The surface this nanobody covers is mostly helical, a mix of charged and hydrophobic side chains bordered by loops from both ends of the target chain. The target is a bacterial Fido domain-containing protein.

Target sequence: MIQFPTLEEALELHQNLIQHFGGTKGIRDPGLLESALFRPQTGYYKDLAQMAAALMESLLLNHPFVDGNKRTAFFLTDIFLRMNGWKIKIEPQVGYHFIKKNLTGAEVRLPQIDKWIRKHLRRLRSETVS

Starting nanobody: QVQLVESGGGLVQPGGSLRLSCAASGFFLRLYESSWVRQAPGEGFEWVSSIDLGGNTSDGDSAKGRFTTSRDDAKNTLYLQMSNLQPEDTGVYYCATSFWLIPDSPPESWGQGTQVTVSS

The two are predicted to dock like this:
């Protein structure tokens, strides 16, 4: 069964991100956050990566917080994947800068986010490798 | 108020079993990597085991084959099932959580510990 972050968990993550990385606290619209969290649960998306892309896109577009929306979009998406045994294999600072640089333009939408996620998607627990 | 409270320690004979619990309040345990750490009298801290957000565990050498770590997300509680306890397992057992986004940083929270004593 696929695990999804709750509204309260998303609020906690955002609070932690503001505390650790700075920015202005607060949520602009809890309904926009709730809508973004629900989108991957609609049954429209075929796999975990598409669900993650839908979550990330909705957080970026809905802009539910006063500050930290890009950072929250990345890390809440990564938490969603980790809850389900996967992760985005990229350094957290690099991942944030990637979103800031590459995923915030008007042309960047779900297909590009999905492609990027699949490129960097790895099992959370890797077998020992040589 | 953010808090971790360990329980379930006690006195057991060699070969015995104990189940330790770590109840979290004020935050959601499953958003973090959680660990069991122990300290024997007069020694430093020893990592016992960890559990990631997806429920996958990693065990230290002393725990392999004898201890099982689990997390109940509905109860917001971490568990350590210990079996075949030996005197060398005597110590104070702590649970700790780490924000996985900041590697090598100190744990976000620690409990106060629960004493495990293994002796005849």
């Amino acid at each position: 069964m696929i695990q999804f972050p709750t509204l309260e968990e998303a609020l906690e993550l955002h609070q932690n991100l503001i505390q650790h990385f700075g920015g202005t606290k607060g949520i602009r619209d809890p309904g926009l956050l709730e809508s973004a969290l629900f989108r991957p649960q609609t049954g429209y998306y075929k796999d975990l990566a598409q669900m993650a892309a839908a979550l990330m896109e909705s957080l970026l577009l809905n802009h539910p917080f006063v500050d930290g929306n890009k950072r929250t979009a990345f890390f809440l998406t990564d938490i969603f994947l980790r809850m389900n045994g996967w992760k985005i294999k990229i350094e957290p600072q690099v991942g944030y800068h990637f979103i800031k640089k590459n995923l915030t333009g008007a042309e960047v939408r779900l297909p590009q986010i999905d492609k990027w996620i699949r490129k960097h998607l790895r099992r959370l627990r890797s077998e020992t490798v040589s | 108020q953010v808090q971790l409270v360990e329980s379930g320690g006690g006195l057991v004979q060699p070969g015995g079993s104990l189940r330790l619990s770590c109840a979290a309040s004020g935050f959601f345990l499953r958003l973090y990597e959680s660990s069991w750490v122990r300290q024997a009298p007069g020694e430093g801290f020893e990592w016992v085991s960890s559990i990631d957000l997806g429920g996958n565990t990693s065990d230290g050498d002393s725990a392999k084959g004898r201890f099982t770590t689990s997390r109940d997300d509905a109860k917001n509680t971490l568990y350590l099932q210990m079996s075949n306890l030996q005197p060398e397992d005597t110590g104070v057992y702590y649970c700790a959580t780490s924000f996985w986004l900041i590697p090598d940083s100190p744990p976000e929270s620690w409990g106060q510990g629960t004493q495990v004593t293994v002796s005849s």

Nothing here is measured in a laboratory: every structure and every effect on binding is a computed prediction. Residues are numbered sequentially along each chain, rather than by an antibody scheme. All mutations are in the binder, and each variant is built on and compared with the running best, initially the starting design.

How do L31I, D52N and L101M together change binding? Leu31 in CDR1 rests against target Glu9, Glu12 and Ile79, Asp52 in CDR2 against target Leu124, and Leu101 in CDR3 against target Phe75.

Prediction: They boost binding, and this variant becomes the running best. Ile31 and Asn52 keep the same partners, while Met101 reaches target Leu13 and Ile79 as well as Phe75. Binder Trp47 and Ser58 pick up the target's C-terminal tail, though Asn56 leaves target Arg125. Flexible methionine may fit the hydrophobic patch better, but no single mutation can be credited.

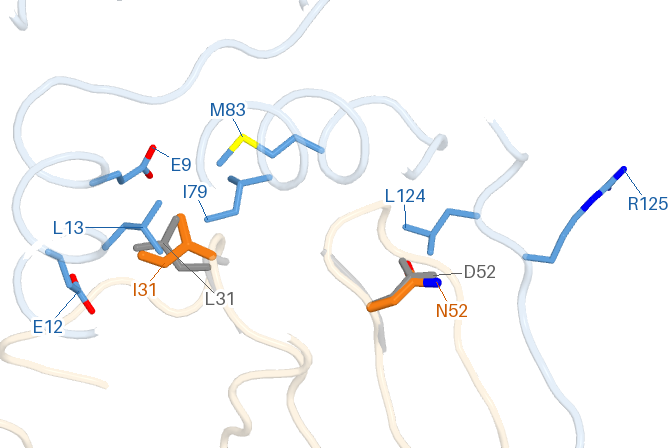
L31I and D52N near target Glu9, Glu12, Ile79 and Leu124, with old side chains gray, new ones orange and target residues blue. In every panel, a dashed line is a polar contact in that particular model; the discussion ignores those that don't recur across predictions.

How would the reversal I31L change engagement? Ile31 lies against target Glu9, Glu12 and Ile79.

Prediction: Engagement is essentially unchanged, and Ile31 stays. Leucine touches the same residues, so either isomer seems to fit. The earlier gain therefore probably comes from D52N, L101M or both.

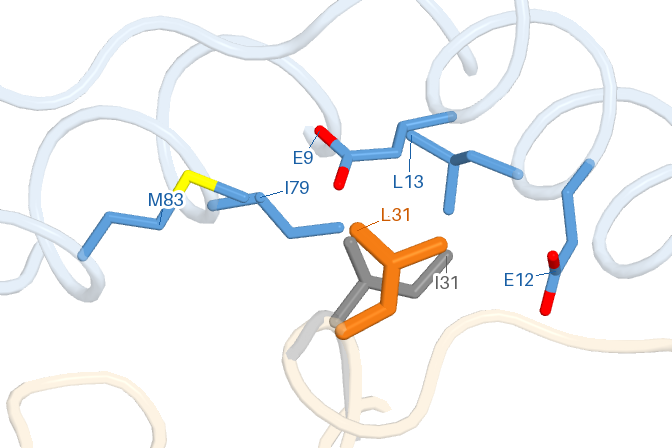
I31L beside target Glu9, Glu12 and Ile79.

Should F27N, R30Y and I31R count as a gain-of-binding combination? In CDR1, Phe27 grazes target Glu12, and Ile31 meets Glu9, Glu12 and Ile79. Arg30 forms a salt bridge with target Glu9, hydrogen-bonds to Gln3 and the Phe4 backbone, and leans on Met83.

Prediction: No, it loses binding heavily and is dropped. The binder has no reliable placement, so new contacts cannot be read. Losing Arg30's network is a plausible cause, though the other mutations may contribute.

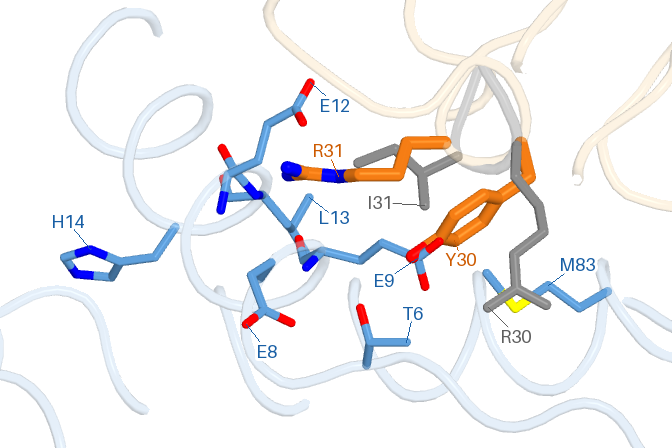
R30Y and I31R, laid onto the earlier design's pose, near target Glu9, Glu12 and Met83.

Would I102Y make binding worse or better? Ile102 in CDR3 sits against target His20 and Phe21.

Prediction: Neither, so Ile102 stays. Tyrosine keeps both partners and adds target Asn16, while binder Arg30 loses its hydrogen bond to target Gln3. The site seems to accept a ring without rewarding it.

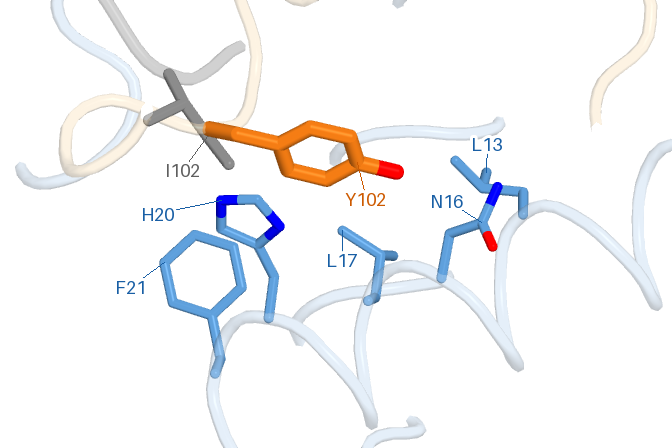
I102Y beside target Asn16, His20 and Phe21.

Is binding enhanced by F99S? Phe99 in CDR3 covers target Leu13, Asn16 and His20.

Prediction: No, it is essentially unaltered, and Phe99 stays. Serine makes no lasting contact, and hydrogen bonds to target Asn16 and Glu127 disappear elsewhere. The contacts do not explain this tolerance, but the ring appears dispensable.

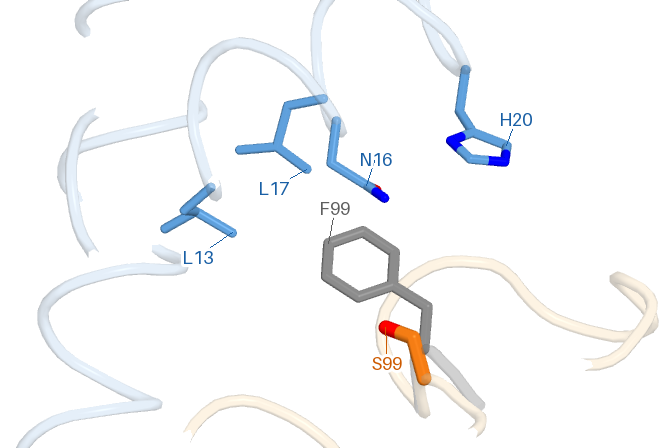
F99S near target Leu13, Asn16 and His20.

What does E108Y do to binding? Glu108 in CDR3 hydrogen-bonds to target His20.

Prediction: It leaves binding about as it is, and is not kept. Tyrosine gives up that bond and only brushes target Glu12 and Asn16. The bond may be worth little because water competes for the same groups.

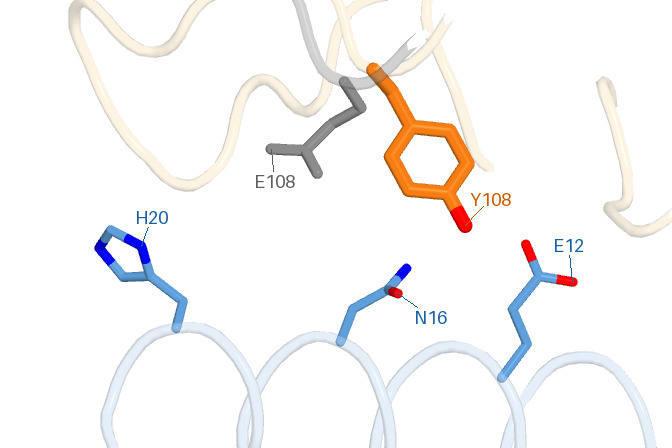
E108Y near target Glu12, Asn16 and His20.

How would P103N affect engagement? Pro103 in CDR3 has no consistent contact with the target.

Prediction: Engagement stays much the same, and Pro103 remains. Asparagine finds no steady partner either. A few contacts lapse elsewhere, including binder Gly54's backbone bond to target Arg82, but proline's rigidity seems unnecessary here.

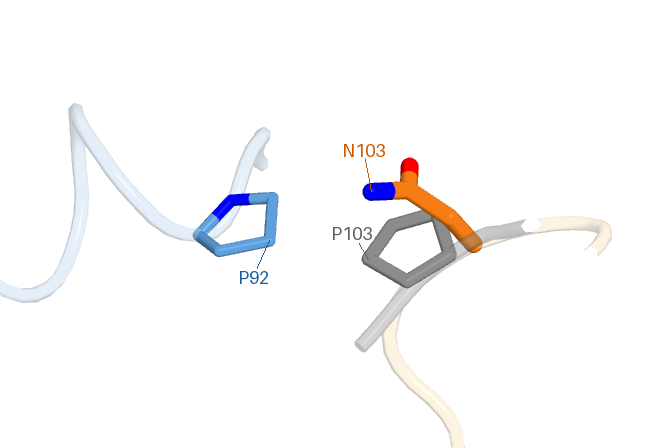
P103N near target Pro92, with the old binder laid onto the new pose.

Is R30L a gain-of-binding variant? Arg30 links target Gln3, Phe4 and Glu9 while touching Met83.

Prediction: No, it loses a great deal of binding and is discarded. No dependable pose emerges. Leucine can supply neither the charge nor the side-chain hydrogen bonds, which suggests these interactions anchor the binder.

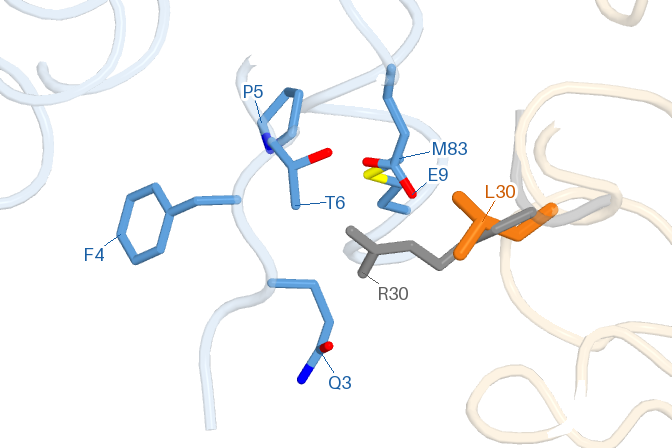
R30L, laid onto the earlier design's pose, near target Gln3, Phe4, Glu9 and Met83.

Would F28K leave the binder worse or better at binding? Phe28 in CDR1 lies across target Glu8 and Glu9, and its backbone hydrogen-bonds to Glu12.

Prediction: Far worse, so Phe28 stays. Lysine still touches Glu8 and Glu9 and gains a salt bridge with Glu8, but the backbone bond goes, as do contacts with target Ile79 and Glu127 elsewhere. An exposed charge pair probably cannot replace a broad ring that seats the loop against the helix.

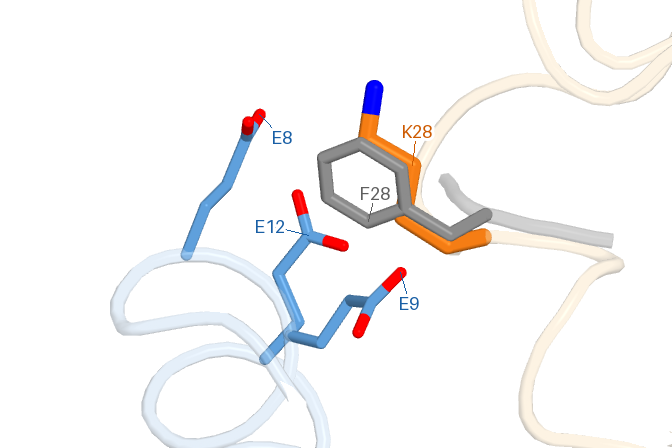
F28K beside target Glu8, Glu9 and Glu12.

Does R30M enhance binding? Again the starting point is Arg30, with its polar bonds to target Gln3, Phe4 and Glu9 and its contact with Met83.

Prediction: No, binding is greatly diminished, and Arg30 stays. The complex cannot be modelled with confidence. Methionine is long and flexible like arginine, so the missing feature is probably the charged, hydrogen-bonding tip.

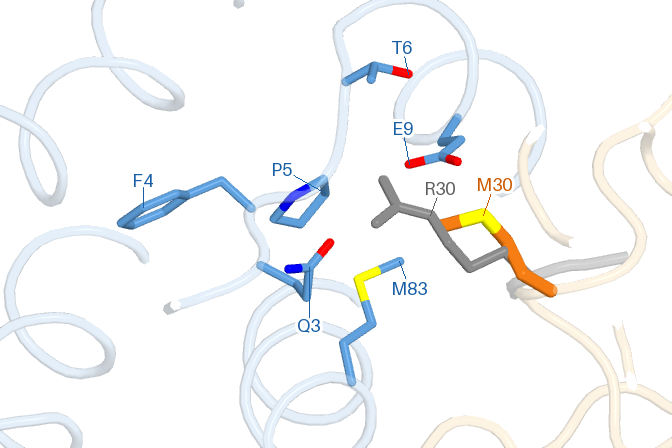
R30M, laid onto the earlier design's pose, near target Gln3, Phe4, Glu9 and Met83.

How does G54A change binding? Gly54 in CDR2 makes a backbone-to-backbone hydrogen bond with target Arg82.

Prediction: It boosts binding, and Ala54 enters the running best. The bond persists and binder Trp47 slips off target Val129, so contacts do not account for the gain. Alanine may steady the loop by restricting its backbone.

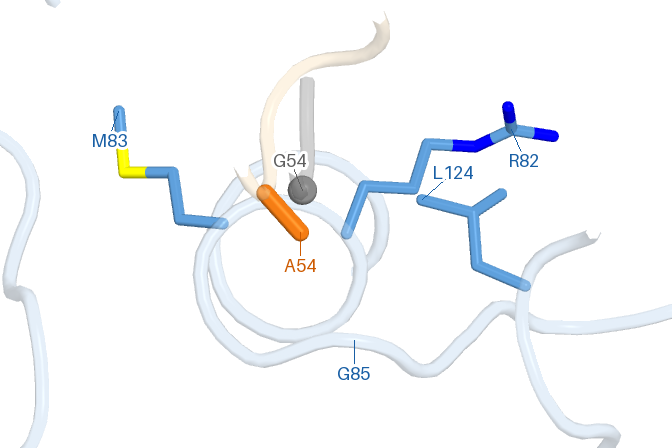
G54A near target Arg82, Met83 and Gly85.

How would I31T, M101R and E108D together alter engagement? Ile31 touches target Glu9, Glu12 and Ile79, Met101 touches Leu13, Phe75 and Ile79, and Glu108 bonds to His20.

Prediction: They weaken engagement and are not kept. Thr31 loses Glu12, Asp108 has no steady partner, and binder Phe28 loses its backbone bond. Arg101 leaves Leu13 and Ile79, forming a salt bridge with target Asp78 and hydrogen bonds to the Ile88 and Ile90 backbones, but approaches the like-charged Arg82. Repulsion and lost hydrophobic packing may outweigh the new bonds, though the three effects cannot be separated.

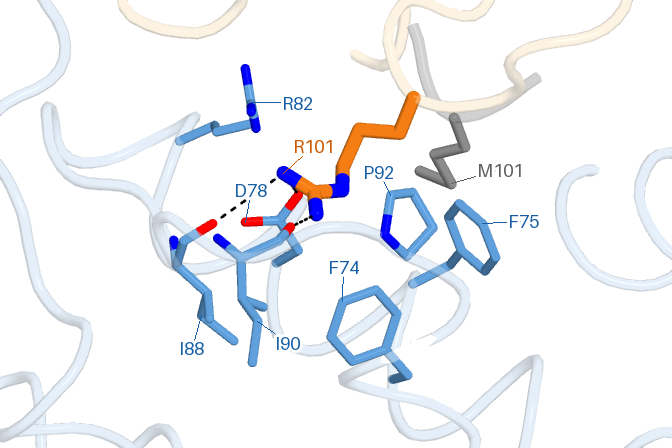
M101R among target Phe75, Asp78, Arg82, Ile88 and Ile90.

Should W100D be considered a gain-of-binding variant? Trp100 in CDR3 rests on target Arg82.

Prediction: No, binding is neutral, and Trp100 stays. Aspartate forms a salt bridge with Arg82. Arginine can partner either a ring or a carboxylate, and the two seem comparable here.

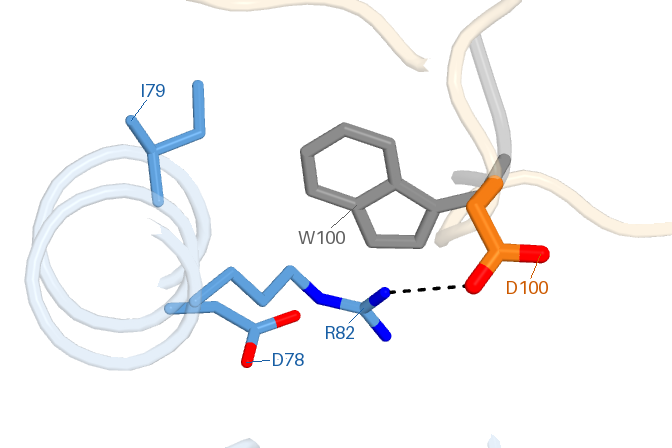
W100D near target Asp78, Ile79 and Arg82.

Would Y32R make binding worse or better? Tyr32 in CDR1 lies against target Glu12 and hydrogen-bonds to both Glu12 and Asn16.

Prediction: Better, and Arg32 joins the running best. It exchanges those contacts for a salt bridge with Glu12. A positive charge likely suits this acidic helix face, and here it comes without disturbing Phe28 or Arg30.

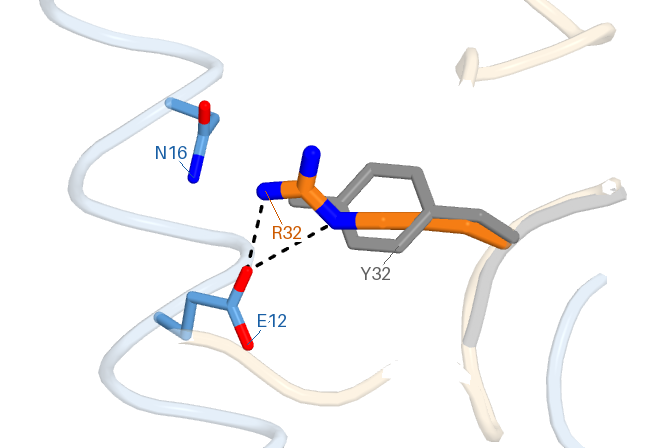
Y32R beside target Glu12 and Asn16.

Is binding enhanced by N52S? Asn52 in CDR2 sits against target Leu124.

Prediction: No, it is diminished, and Asn52 stays. Serine scarcely reaches Leu124, and binder Ser58 no longer rests against target Glu127. The shorter side chain probably gives the target's tail too little support.

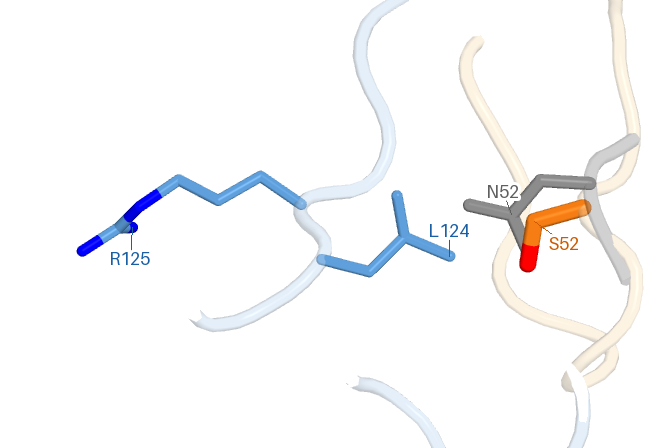
N52S near target Leu124 and Arg125.

The best design overall is the Y32R variant, which also carries L31I, D52N, G54A and L101M. Its interface is modelled with confidence, and it is predicted to bind far better than the starting nanobody.

Final sequence: QVQLVESGGGLVQPGGSLRLSCAASGFFLRIRESSWVRQAPGEGFEWVSSINLAGNTSDGDSAKGRFTTSRDDAKNTLYLQMSNLQPEDTGVYYCATSFWMIPDSPPESWGQGTQVTVSS

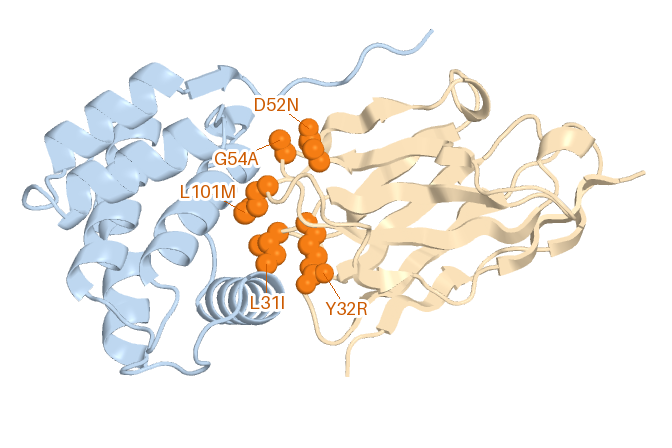
The whole final complex, with the target pale blue, the binder pale orange and side chains that differ from the start as orange spheres.

The predictions favor a binder anchored by CDR1 on the target's acidic helix: Phe28 lying across target Glu8 and Glu9, Arg30 joining Glu9 to the N-terminal loop, and Arg32 pairing with Glu12. Position 31 takes isoleucine or leucine against target Ile79. In CDR2, they favor alanine over glycine at 54, beside target Arg82, and asparagine over serine at 52, against Leu124. Hydrophobic Met101 appears to suit target Phe75 and Ile79, although it is never tested alone. Binder positions 99, 100, 102, 103 and 108 each tolerate the single substitution tried.

The changes to avoid are a hydrophobic replacement for Arg30, lysine in place of Phe28, shortening Asn52 to serine and, less certainly, a positive charge at 101 near target Arg82. A new salt bridge raises predicted binding only when it is worth more than the interactions it displaces.